User: The target is Plasmid stabilization protein, from Bacteroidota, and the binder is a nanobody. Residues are numbered sequentially along each chain.
Target sequence: MAQNTIIWTQTASKQLREVLSFWNKRTHSNRFSNKLLDKIDQRLTLVASFPLEHPQTSLPEVRVAAMNHYSLFYKVKEGRIIIIAFWDNRQDPKKLLDILK
Starting binder sequence: QVQLVESGGGLVQAGGSLRLSCAASESNIILFTMGWFRQAPGPEREFVATISASGSKTYYRNSVKGRFTISRDNAKNTVYLQMNNMKPEDTAVYYCAATGSPARGRPSEYQYWGQGTQVTVSS

Predicted structure:
């Protein structure tokens, strides 16, 4: 199968943009946020190539690709990979369940 | 959803230069891989250049390498294609495209497309 198309939900997009904005403001630079984007790019390359090889969560059809302090939660549907959350692993897990429901 | 609008197309003499812009609206492009494609008369939409979300990685079609430069200004939500030393074979409609995937030169990897801007290179 050719590489799957990756689609970001509004929720996941907002989460990523908030993290990038946070680090830009905190560090007074875009260096960290650009490095994070490069790491996300690398991780998404693996997800696109091997979408079913990342661990499933306890929620049906939801998989996770971990990246140190962050995780990408996604579903695979009809040749598409849908990023449903970009998550800071240091946050309360109960909040994650609310997002993934 | 991302809406993309290209501008900067027109008529240029061979050896000349032209700069294309792609302004995005409705969504910030910071998370997207951005690309430029072109279509001359014929069925195929041809890869020109791609730039990663951070701007750290760029890829070019061999025939434009060294003449064309893709760049992005995430603060202005805009992607550019600087085209130098233009040749008649560069004549085409140029399209800006975006995807949330790490992508290179396959049109099928791109989800959002502009309407295109005509570039014509006269001899």
């Amino acid at each position: 199968m050719a590489q799957n198309t990756i689609i970001w939900t509004q929720t996941a997009s907002k989460q990523l943009r908030e993290v990038l904005s946070f680090w830009n403001k905190r560090t007074h630079s875009n260096r960290f946020s650009n490095k994070l984007l490069d790491k996300i790019d690398q991780r998404l390359t693996l997800v696109a190539s091997f979408p079913l090889e990342h661990p499933q969560t306890s929620l049906p059809e939801v998989r996770v690709a971990a990246m140190n302090h962050y995780s990408l939660f996604y579903k695979v549907k009809e040749g598409r990979i849908i990023i449903i959350a970009f998550w800071d692993n240091r946050q309360d897990p109960k909040k994650l369940l609310d997002i993934l429901k | 959803q991302v809406q993309l609008v290209e501008s900067g197309g027109g008529l240029v003499q061979a050896g000349g230069s032209l700069r294309l812009s792609c302004a995005a609206s409705e969504s910030n492009i910071i998370l997207f891989t951005m690309g430029w494609f072109r279509q001359a008369p014929g069925p195929e939409r041809e890869f020109v250049a791609t730039i990663s979300a951070s701007g750290s990685k760029t890829y070019y079609r061999n025939s434009v390498k060294g003449r064309f430069t893709i760049s992005r200004d995430n603060a202005k939500n805009t992607v550019y294609l600087q085209m130098n030393n233009m040749k008649p074979e560069d004549t085409a409609v140029y399209y800006c495209a975006a995807t949330g995937s790490p992508a290179r030169g396959r049109p099928s990897e791109y989800q959002y497309w502009g309407q295109g801007t005509q570039v014509t290179v006269s001899s």

Model: The structures and the binding outcomes discussed here are all computed estimates, and only experiments could confirm them.

User: Let the reference be the best design so far, which for now is the starting binder. Its Ser54, in the second binding loop (CDR2), packs against the target's Asn34 and Leu37 and hydrogen-bonds to the target's Asp38. Is the S54Y variant going to bind the target worse?

Model: Yes, far worse by prediction, so the reference stays as it is. The model finds no reliable placement for Tyr54, so there are no new contacts to describe. A likely reason is size: serine is small enough to sit close to the target's helix while bonding to Asp38, and a bulky aromatic ring probably doesn't fit in the same space.

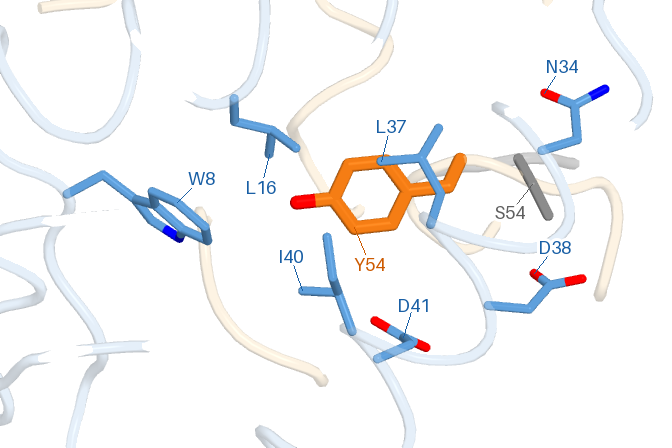
Close-up of S54Y laid onto the earlier design's pose, with the old side chain in gray, the new one in orange and target residues including Asn34, Leu37 and Asp38 in blue. Only one of the repeated predictions is pictured each time, with dashes for its possible hydrogen bonds; the text follows the consensus of the predictions, so the two can differ.

User: Next is Ile29, in the first binding loop (CDR1). It has no steady contact with the target. Would the I29W variant bind the target better or worse than the reference?

Model: Better than the reference, according to the predictions, so Trp29 is carried forward. The new side chain makes only light contact with the target's Trp8, Ser13 and Arg17, but the binder also shifts its pose. The neighboring Ile30 now packs on Ser13 and Leu16 and gives up Leu20, while Asn28 and Leu31 lose some packing of their own. The gain may come from the larger aromatic surface, together with the resettled loop.

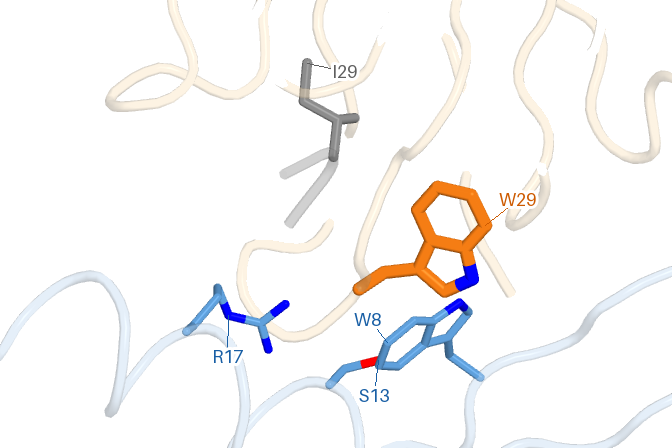
Close-up of I29W, with the old binder laid onto the new pose and the target's Trp8, Ser13 and Arg17 drawn.

User: In this new reference, Leu31 in CDR1 has no steady target contact. Tell me whether L31P leaves the binder binding the target better or worse than the reference.

Model: Neither; predicted binding looks about equal, and Leu31 stays. Pro31 does pack on the target's Leu20 and Leu37, two nonpolar residues that suit it. Why those added contacts bring no predicted benefit is not clear from the model.

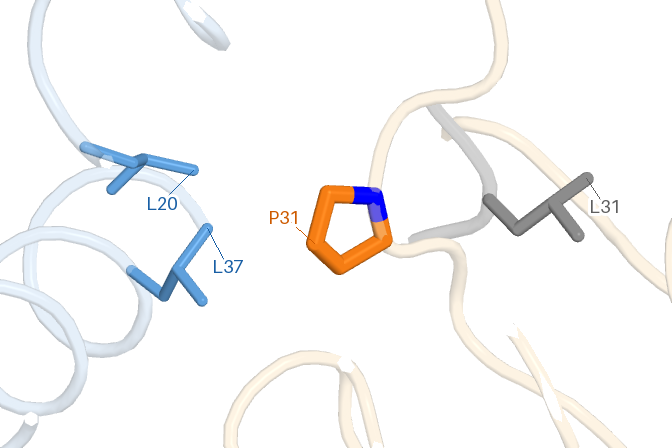
Close-up of L31P with the target's Leu20 and Leu37.

User: Back in CDR2, Ser56 hydrogen-bonds to the target's Asp38. Is the S56F variant going to bind the target worse?

Model: Yes, worse is the prediction, and the reference is unchanged. Phe56 packs on the target's Asn34, Lys35 and Asp38, and the binder's Phe32 picks up packing on Leu16 and Leu37. Even so, the hydrogen bonds that Ser56 and Ser54 made to Asp38 are both gone. The probable reason is polarity: a phenyl ring can cover a charged aspartate but cannot hydrogen-bond to it as serine does.

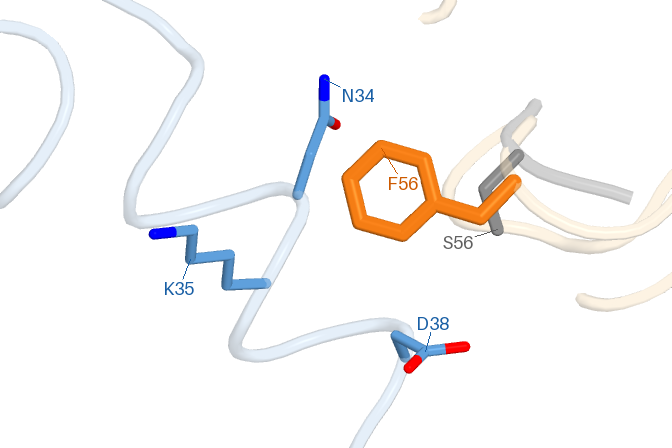
Close-up of S56F with the target's Asn34, Lys35 and Asp38.

User: Now a double replacement. Phe32 in CDR1 packs on the target's Ile40, Asp41 and Leu44, and Pro102 in the third binding loop (CDR3) packs on Asp41, Leu44 and Thr45. Would the F32L + P102M variant bind the target better or worse than the reference?

Model: Worse than the reference, and by a wide margin in the predictions, so neither replacement is kept. Leu32 turns to the target's Trp8 and leaves its former partners. Met102 only grazes Gln3, Ile6, Asp41, Leu44 and Thr45. Firm packing seems to have been traded for looser contact, perhaps because methionine is more flexible than proline, but this round cannot say which replacement does the harm.

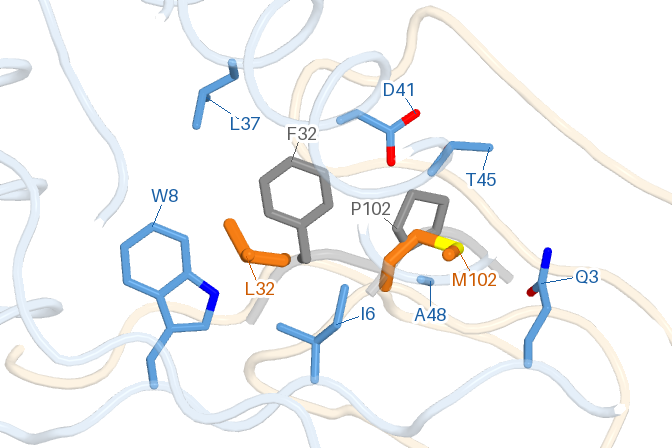
Close-up of F32L + P102M, with target residues including Trp8, Asp41 and Thr45.

User: Another pair. Asn28 in CDR1 lightly touches the target's Gln10, Ser13, Lys14 and Arg17, while Ser101 in CDR3 packs on Ile6. Tell me whether N28Y + S101K leaves the binder binding the target better or worse than the reference.

Model: Worse, and the predicted drop is large; the reference stands. Neither Tyr28 nor Lys101 can be placed reliably. One suspicion is that lysine brings a charge up against nonpolar Ile6, and another is that tyrosine is too big for its spot. With both changed at once, the blame can't be divided.

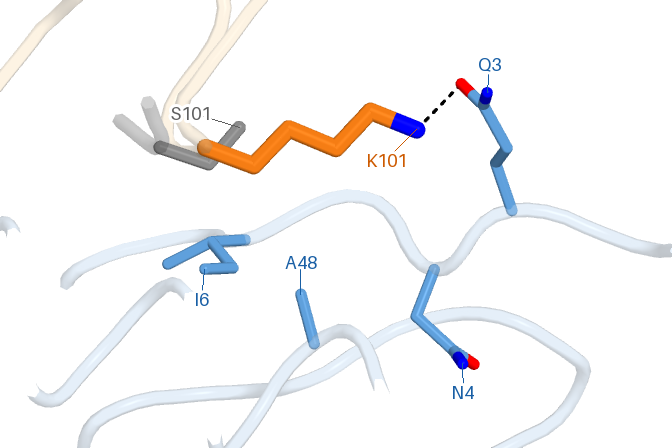
Close-up of S101K, with target residues including Gln3, Asn4 and Ile6.

User: What about Asn28 by itself, with the same light contacts to Gln10, Ser13, Lys14 and Arg17? Is the N28G variant going to bind the target worse?

Model: Yes, the model expects worse binding, so Asn28 stays. Gly28 keeps just a faint contact with the target's Arg17. Glycine has no side chain, so the likely cost is the polar group that asparagine offers to this polar and charged patch.

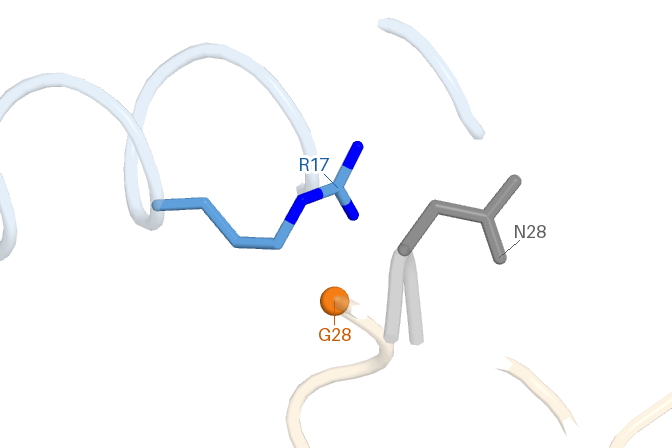
Close-up of N28G, with the old binder laid onto the new pose and the target's Arg17 drawn.

User: The next pair is W29L + S52N. Trp29 lightly touches the target's Trp8, Ser13 and Arg17, and Ser52 in CDR2 lightly touches Asp41. Would this variant bind the target better or worse than the reference?

Model: Worse than the reference, on the computed ranking, so both original residues remain. Leu29 has no steady contact, while Asn52 lightly touches both Asp38 and Asp41. The pose shifts as well: Ile30 returns to Leu20 and loses Ser13 and Leu16, and Leu31 regains Ser13. The lost tryptophan surface may be the cause, which would agree with the earlier I29W result, but S52N came along with it and could contribute.

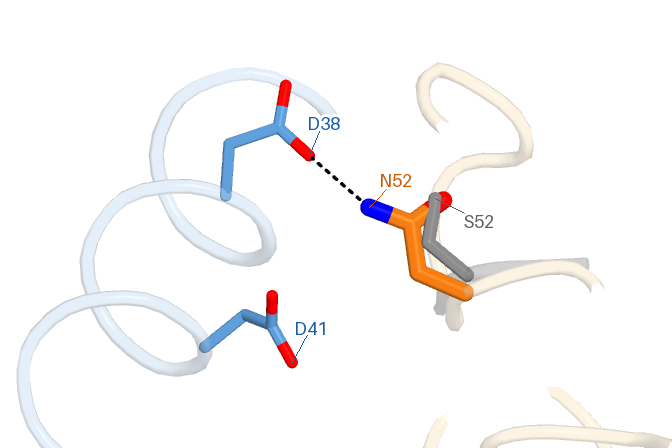
Close-up of S52N with the target's Asp38 and Asp41.

User: Ile30 in CDR1 packs on the target's Trp8, Ser13, Leu16 and Arg17, and Ser56 still hydrogen-bonds to Asp38. Tell me whether I30R + S56Q leaves the binder binding the target better or worse than the reference.

Model: Worse, with a large predicted loss, and the reference doesn't change. The model has no dependable position for either Arg30 or Gln56. Arginine would put a positive charge among nonpolar residues and next to the target's own Arg17, which is a plausible source of trouble. The share owed to Gln56 is unknown.

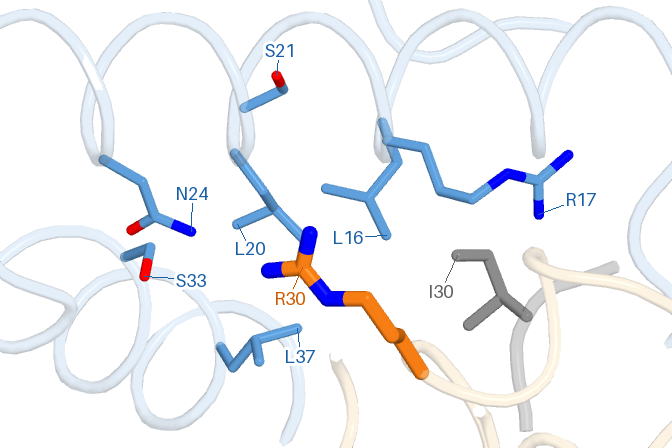
Close-up of I30R laid onto the earlier design's pose, with target residues including Leu16, Arg17, Leu20 and Leu37.

User: Ser56 again, this time paired with Glu109 in CDR3, which lightly touches the target's Gln3. Is the S56T + E109K variant going to bind the target worse?

Model: Yes, far worse in the predictions, so neither replacement is adopted. The local contacts give little warning of it: Thr56 keeps the hydrogen bond to Asp38 and adds packing there, and Lys109 still brushes Gln3. The losses appear elsewhere, where Ala53 no longer packs on Leu37 and the backbone of Gly100 no longer hydrogen-bonds to Trp8. Lys109 reverses a charge, which might matter, but these contacts don't settle the cause.

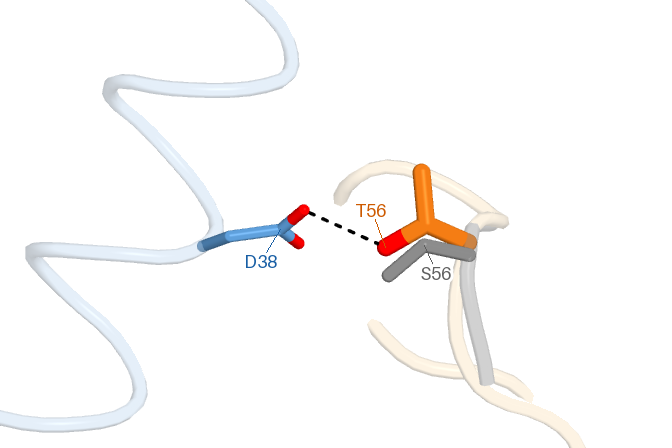
Close-up of S56T with the target's Asp38.

User: Phe32 packs on the target's Ile40, Asp41 and Leu44. Would the F32I variant, with no other change, bind the target better or worse than the reference?

Model: Better than the reference, the predictions say, so Ile32 joins Trp29 in the design carried forward. Ile32 packs on the target's Trp8 and Leu44, giving up Ile40 and Asp41. A compact nonpolar side chain may simply suit this spot between nonpolar partners better than a wide ring. Leu32 also reached Trp8 in the earlier pair, but P102M was present then, so that poor result says little about leucine itself.

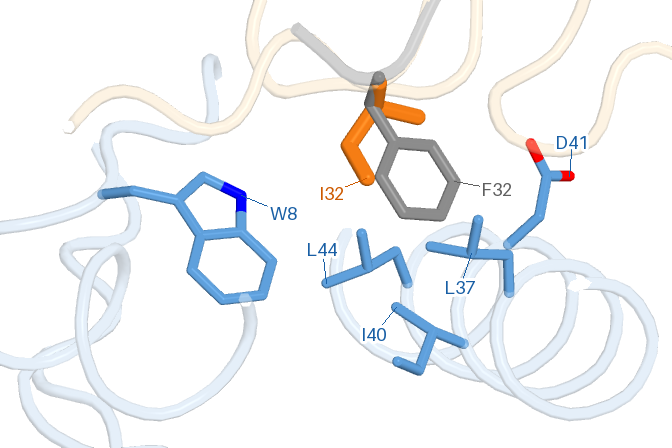
Close-up of F32I, with target residues including Trp8, Ile40, Asp41 and Leu44.

User: Pro102 in CDR3 packs on the target's Asp41, Leu44 and Thr45. Tell me whether P102D leaves the binder binding the target better or worse than the reference.

Model: Worse, and far worse at that in the model's estimate; Pro102 stays. No trustworthy position emerges for Asp102. Charge offers a simple explanation: the replacement sets a negative side chain near the target's negative Asp41 and takes nonpolar surface away from Leu44.

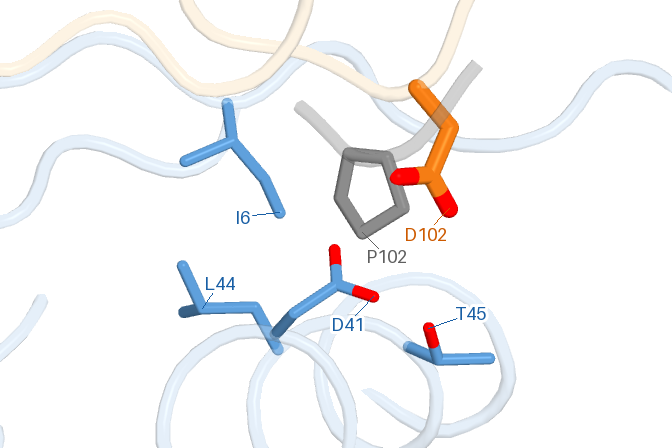
Close-up of P102D with the target's Ile6, Asp41, Leu44 and Thr45.

User: And a milder change at the same position, where proline has those same three partners? Is the P102A variant going to bind the target worse?

Model: Yes, worse, though the predicted loss is smaller than for aspartate. The reference holds. Ala102 only skims the target's Asp41 and Thr45, and the packing on Leu44 disappears. Alanine is nonpolar but smaller than proline, so it probably fills too little of the space.

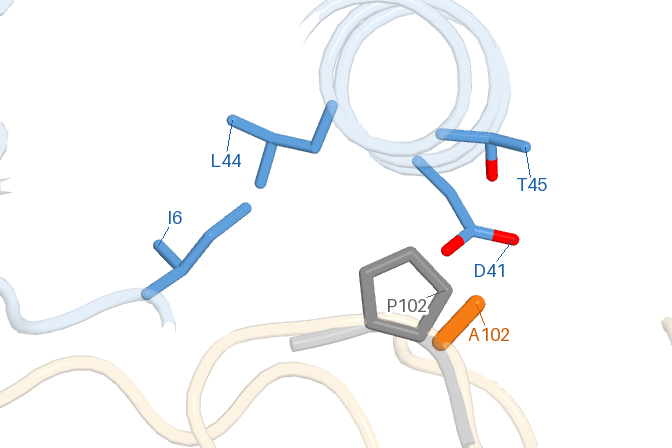
Close-up of P102A with the target's Ile6, Asp41, Leu44 and Thr45.

User: Two neighbors in CDR1 now change together. Ile30 packs on the target's Trp8, Ser13, Leu16 and Arg17, and Leu31 has no steady contact. Would the I30F + L31P variant bind the target better or worse than the reference?

Model: Better than the reference, as predicted, so Phe30 and Pro31 are both carried forward. Phe30 packs on the target's Leu16, Arg17, Leu20 and Leu37, while Pro31 makes no steady contact. Nearby, Asn28 gains packing on Lys14, and the backbone of Asn74, in the framework, gains a hydrogen bond to Arg17. The broad aromatic ring likely covers more of the leucine-rich surface. L31P alone looked neutral in an earlier reference, which points toward Phe30, though I30F was never tried by itself.

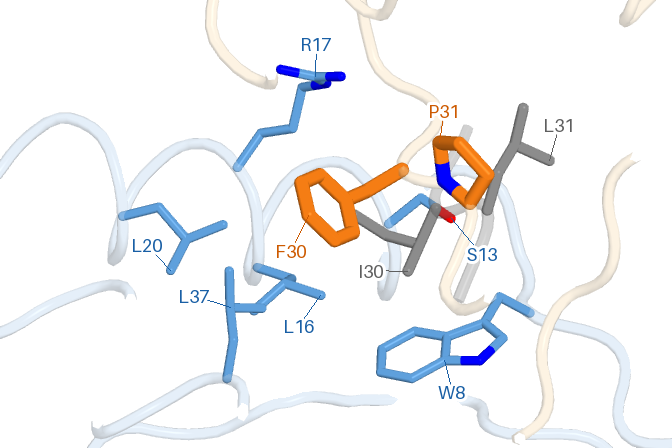
Close-up of I30F + L31P, with target residues including Leu16, Arg17, Leu20 and Leu37.

User: Ser56 still hydrogen-bonds to the target's Asp38. Tell me whether S56R leaves the binder binding the target better or worse than the reference.

Model: Neither; binding is predicted to be about equal, and Ser56 is retained. Arg56 forms a salt bridge with Asp38 and packs on Asn34. Its positive charge suits the negative aspartate, so one favorable polar contact has probably been exchanged for another.

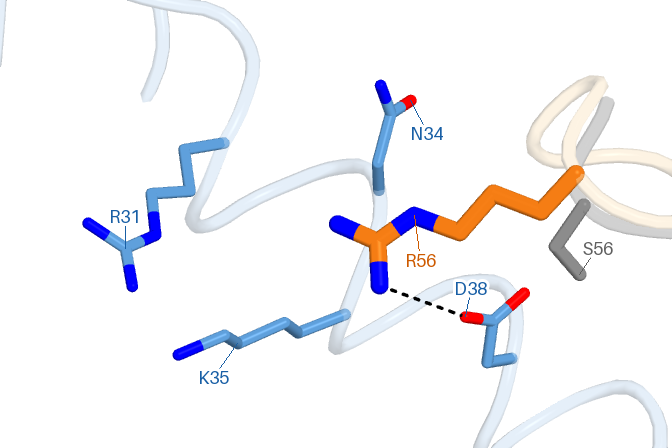
Close-up of S56R, with target residues including Asn34, Lys35 and Asp38.

User: Ser27, in CDR1, hydrogen-bonds to the target's Arg17 through its backbone. Is the S27T variant going to bind the target worse?

Model: No, about equally well, if the prediction holds; the reference keeps Ser27. Thr27 makes the same backbone hydrogen bond to Arg17. Because the side chain isn't what makes that contact, one extra methyl group would be expected to matter little.

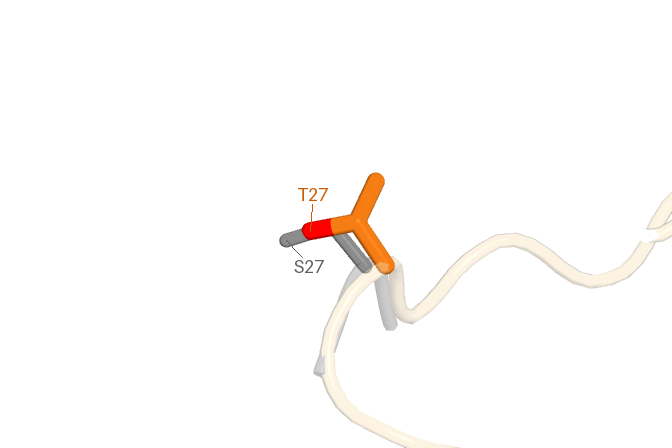
Close-up of S27T, where no target residue is close enough to be drawn.

User: Ser108, in CDR3, has no steady contact with the target. Would the S108E variant bind the target better or worse than the reference?

Model: Neither; the two are predicted to be about the same, and Ser108 stays. Glu108 has no steady contact either. Even a new negative charge seems to count for little at a position this detached from the target.

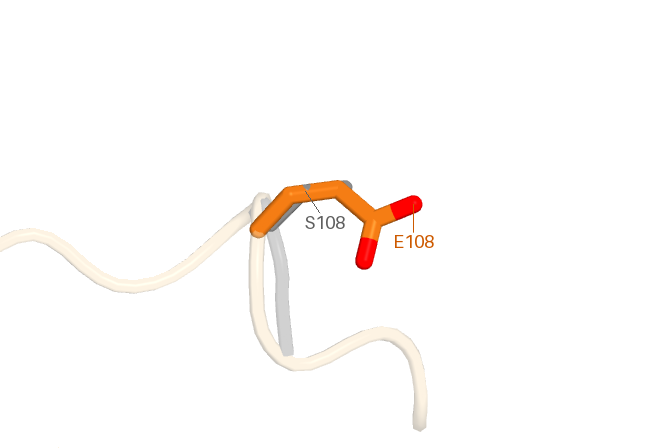
Close-up of S108E, where no target residue is close enough to be drawn.

User: Which design is the best overall, then?

Model: It is the one carrying I29W, F32I, I30F and L31P, and it is predicted to bind far better than the starting binder.
Final binder sequence: QVQLVESGGGLVQAGGSLRLSCAASESNWFPITMGWFRQAPGPEREFVATISASGSKTYYRNSVKGRFTISRDNAKNTVYLQMNNMKPEDTAVYYCAATGSPARGRPSEYQYWGQGTQVTVSS

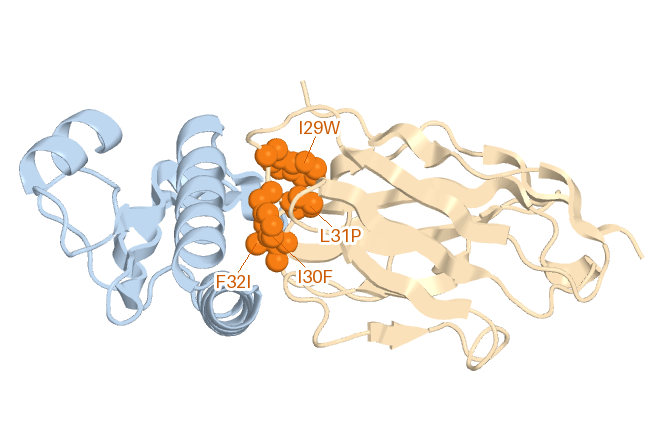
The whole final complex, with the target in pale blue, the binder in pale orange and the side chains that differ from the start as orange spheres.

User: What does this target want from a binder?

Model: The predictions favor a nonpolar CDR1 flanked by small or polar contacts. At position 30, a large aromatic looks useful against the target's Leu16, Leu20 and Leu37, though Phe30 was tested only alongside Pro31. Arginine there did badly, in a pair. Position 32 favors compact isoleucine over phenylalanine, packing on Trp8 and Leu44. Tryptophan at 29 is preferred to isoleucine, even though its direct contacts are slight. Asn28 should keep its polar side chain, since glycine is predicted to weaken binding.

In CDR2, the feature to satisfy is the target's Asp38. Ser54 should stay small, as tyrosine there is strongly disfavored. Position 56 wants a polar partner for Asp38: serine and arginine look equivalent, and phenylalanine looks worse. Threonine and glutamine appeared only in failing pairs, so they remain unresolved.

In CDR3, Pro102 is the residue to protect. Alanine fills too little, aspartate is predicted to be far worse beside Asp41, and methionine failed in a pair. Ser101 sits against Ile6, where lysine is a doubtful choice, again known only from a pair. Positions 27 and 108 tolerated the single changes tried, so they offer some freedom but no predicted gain so far.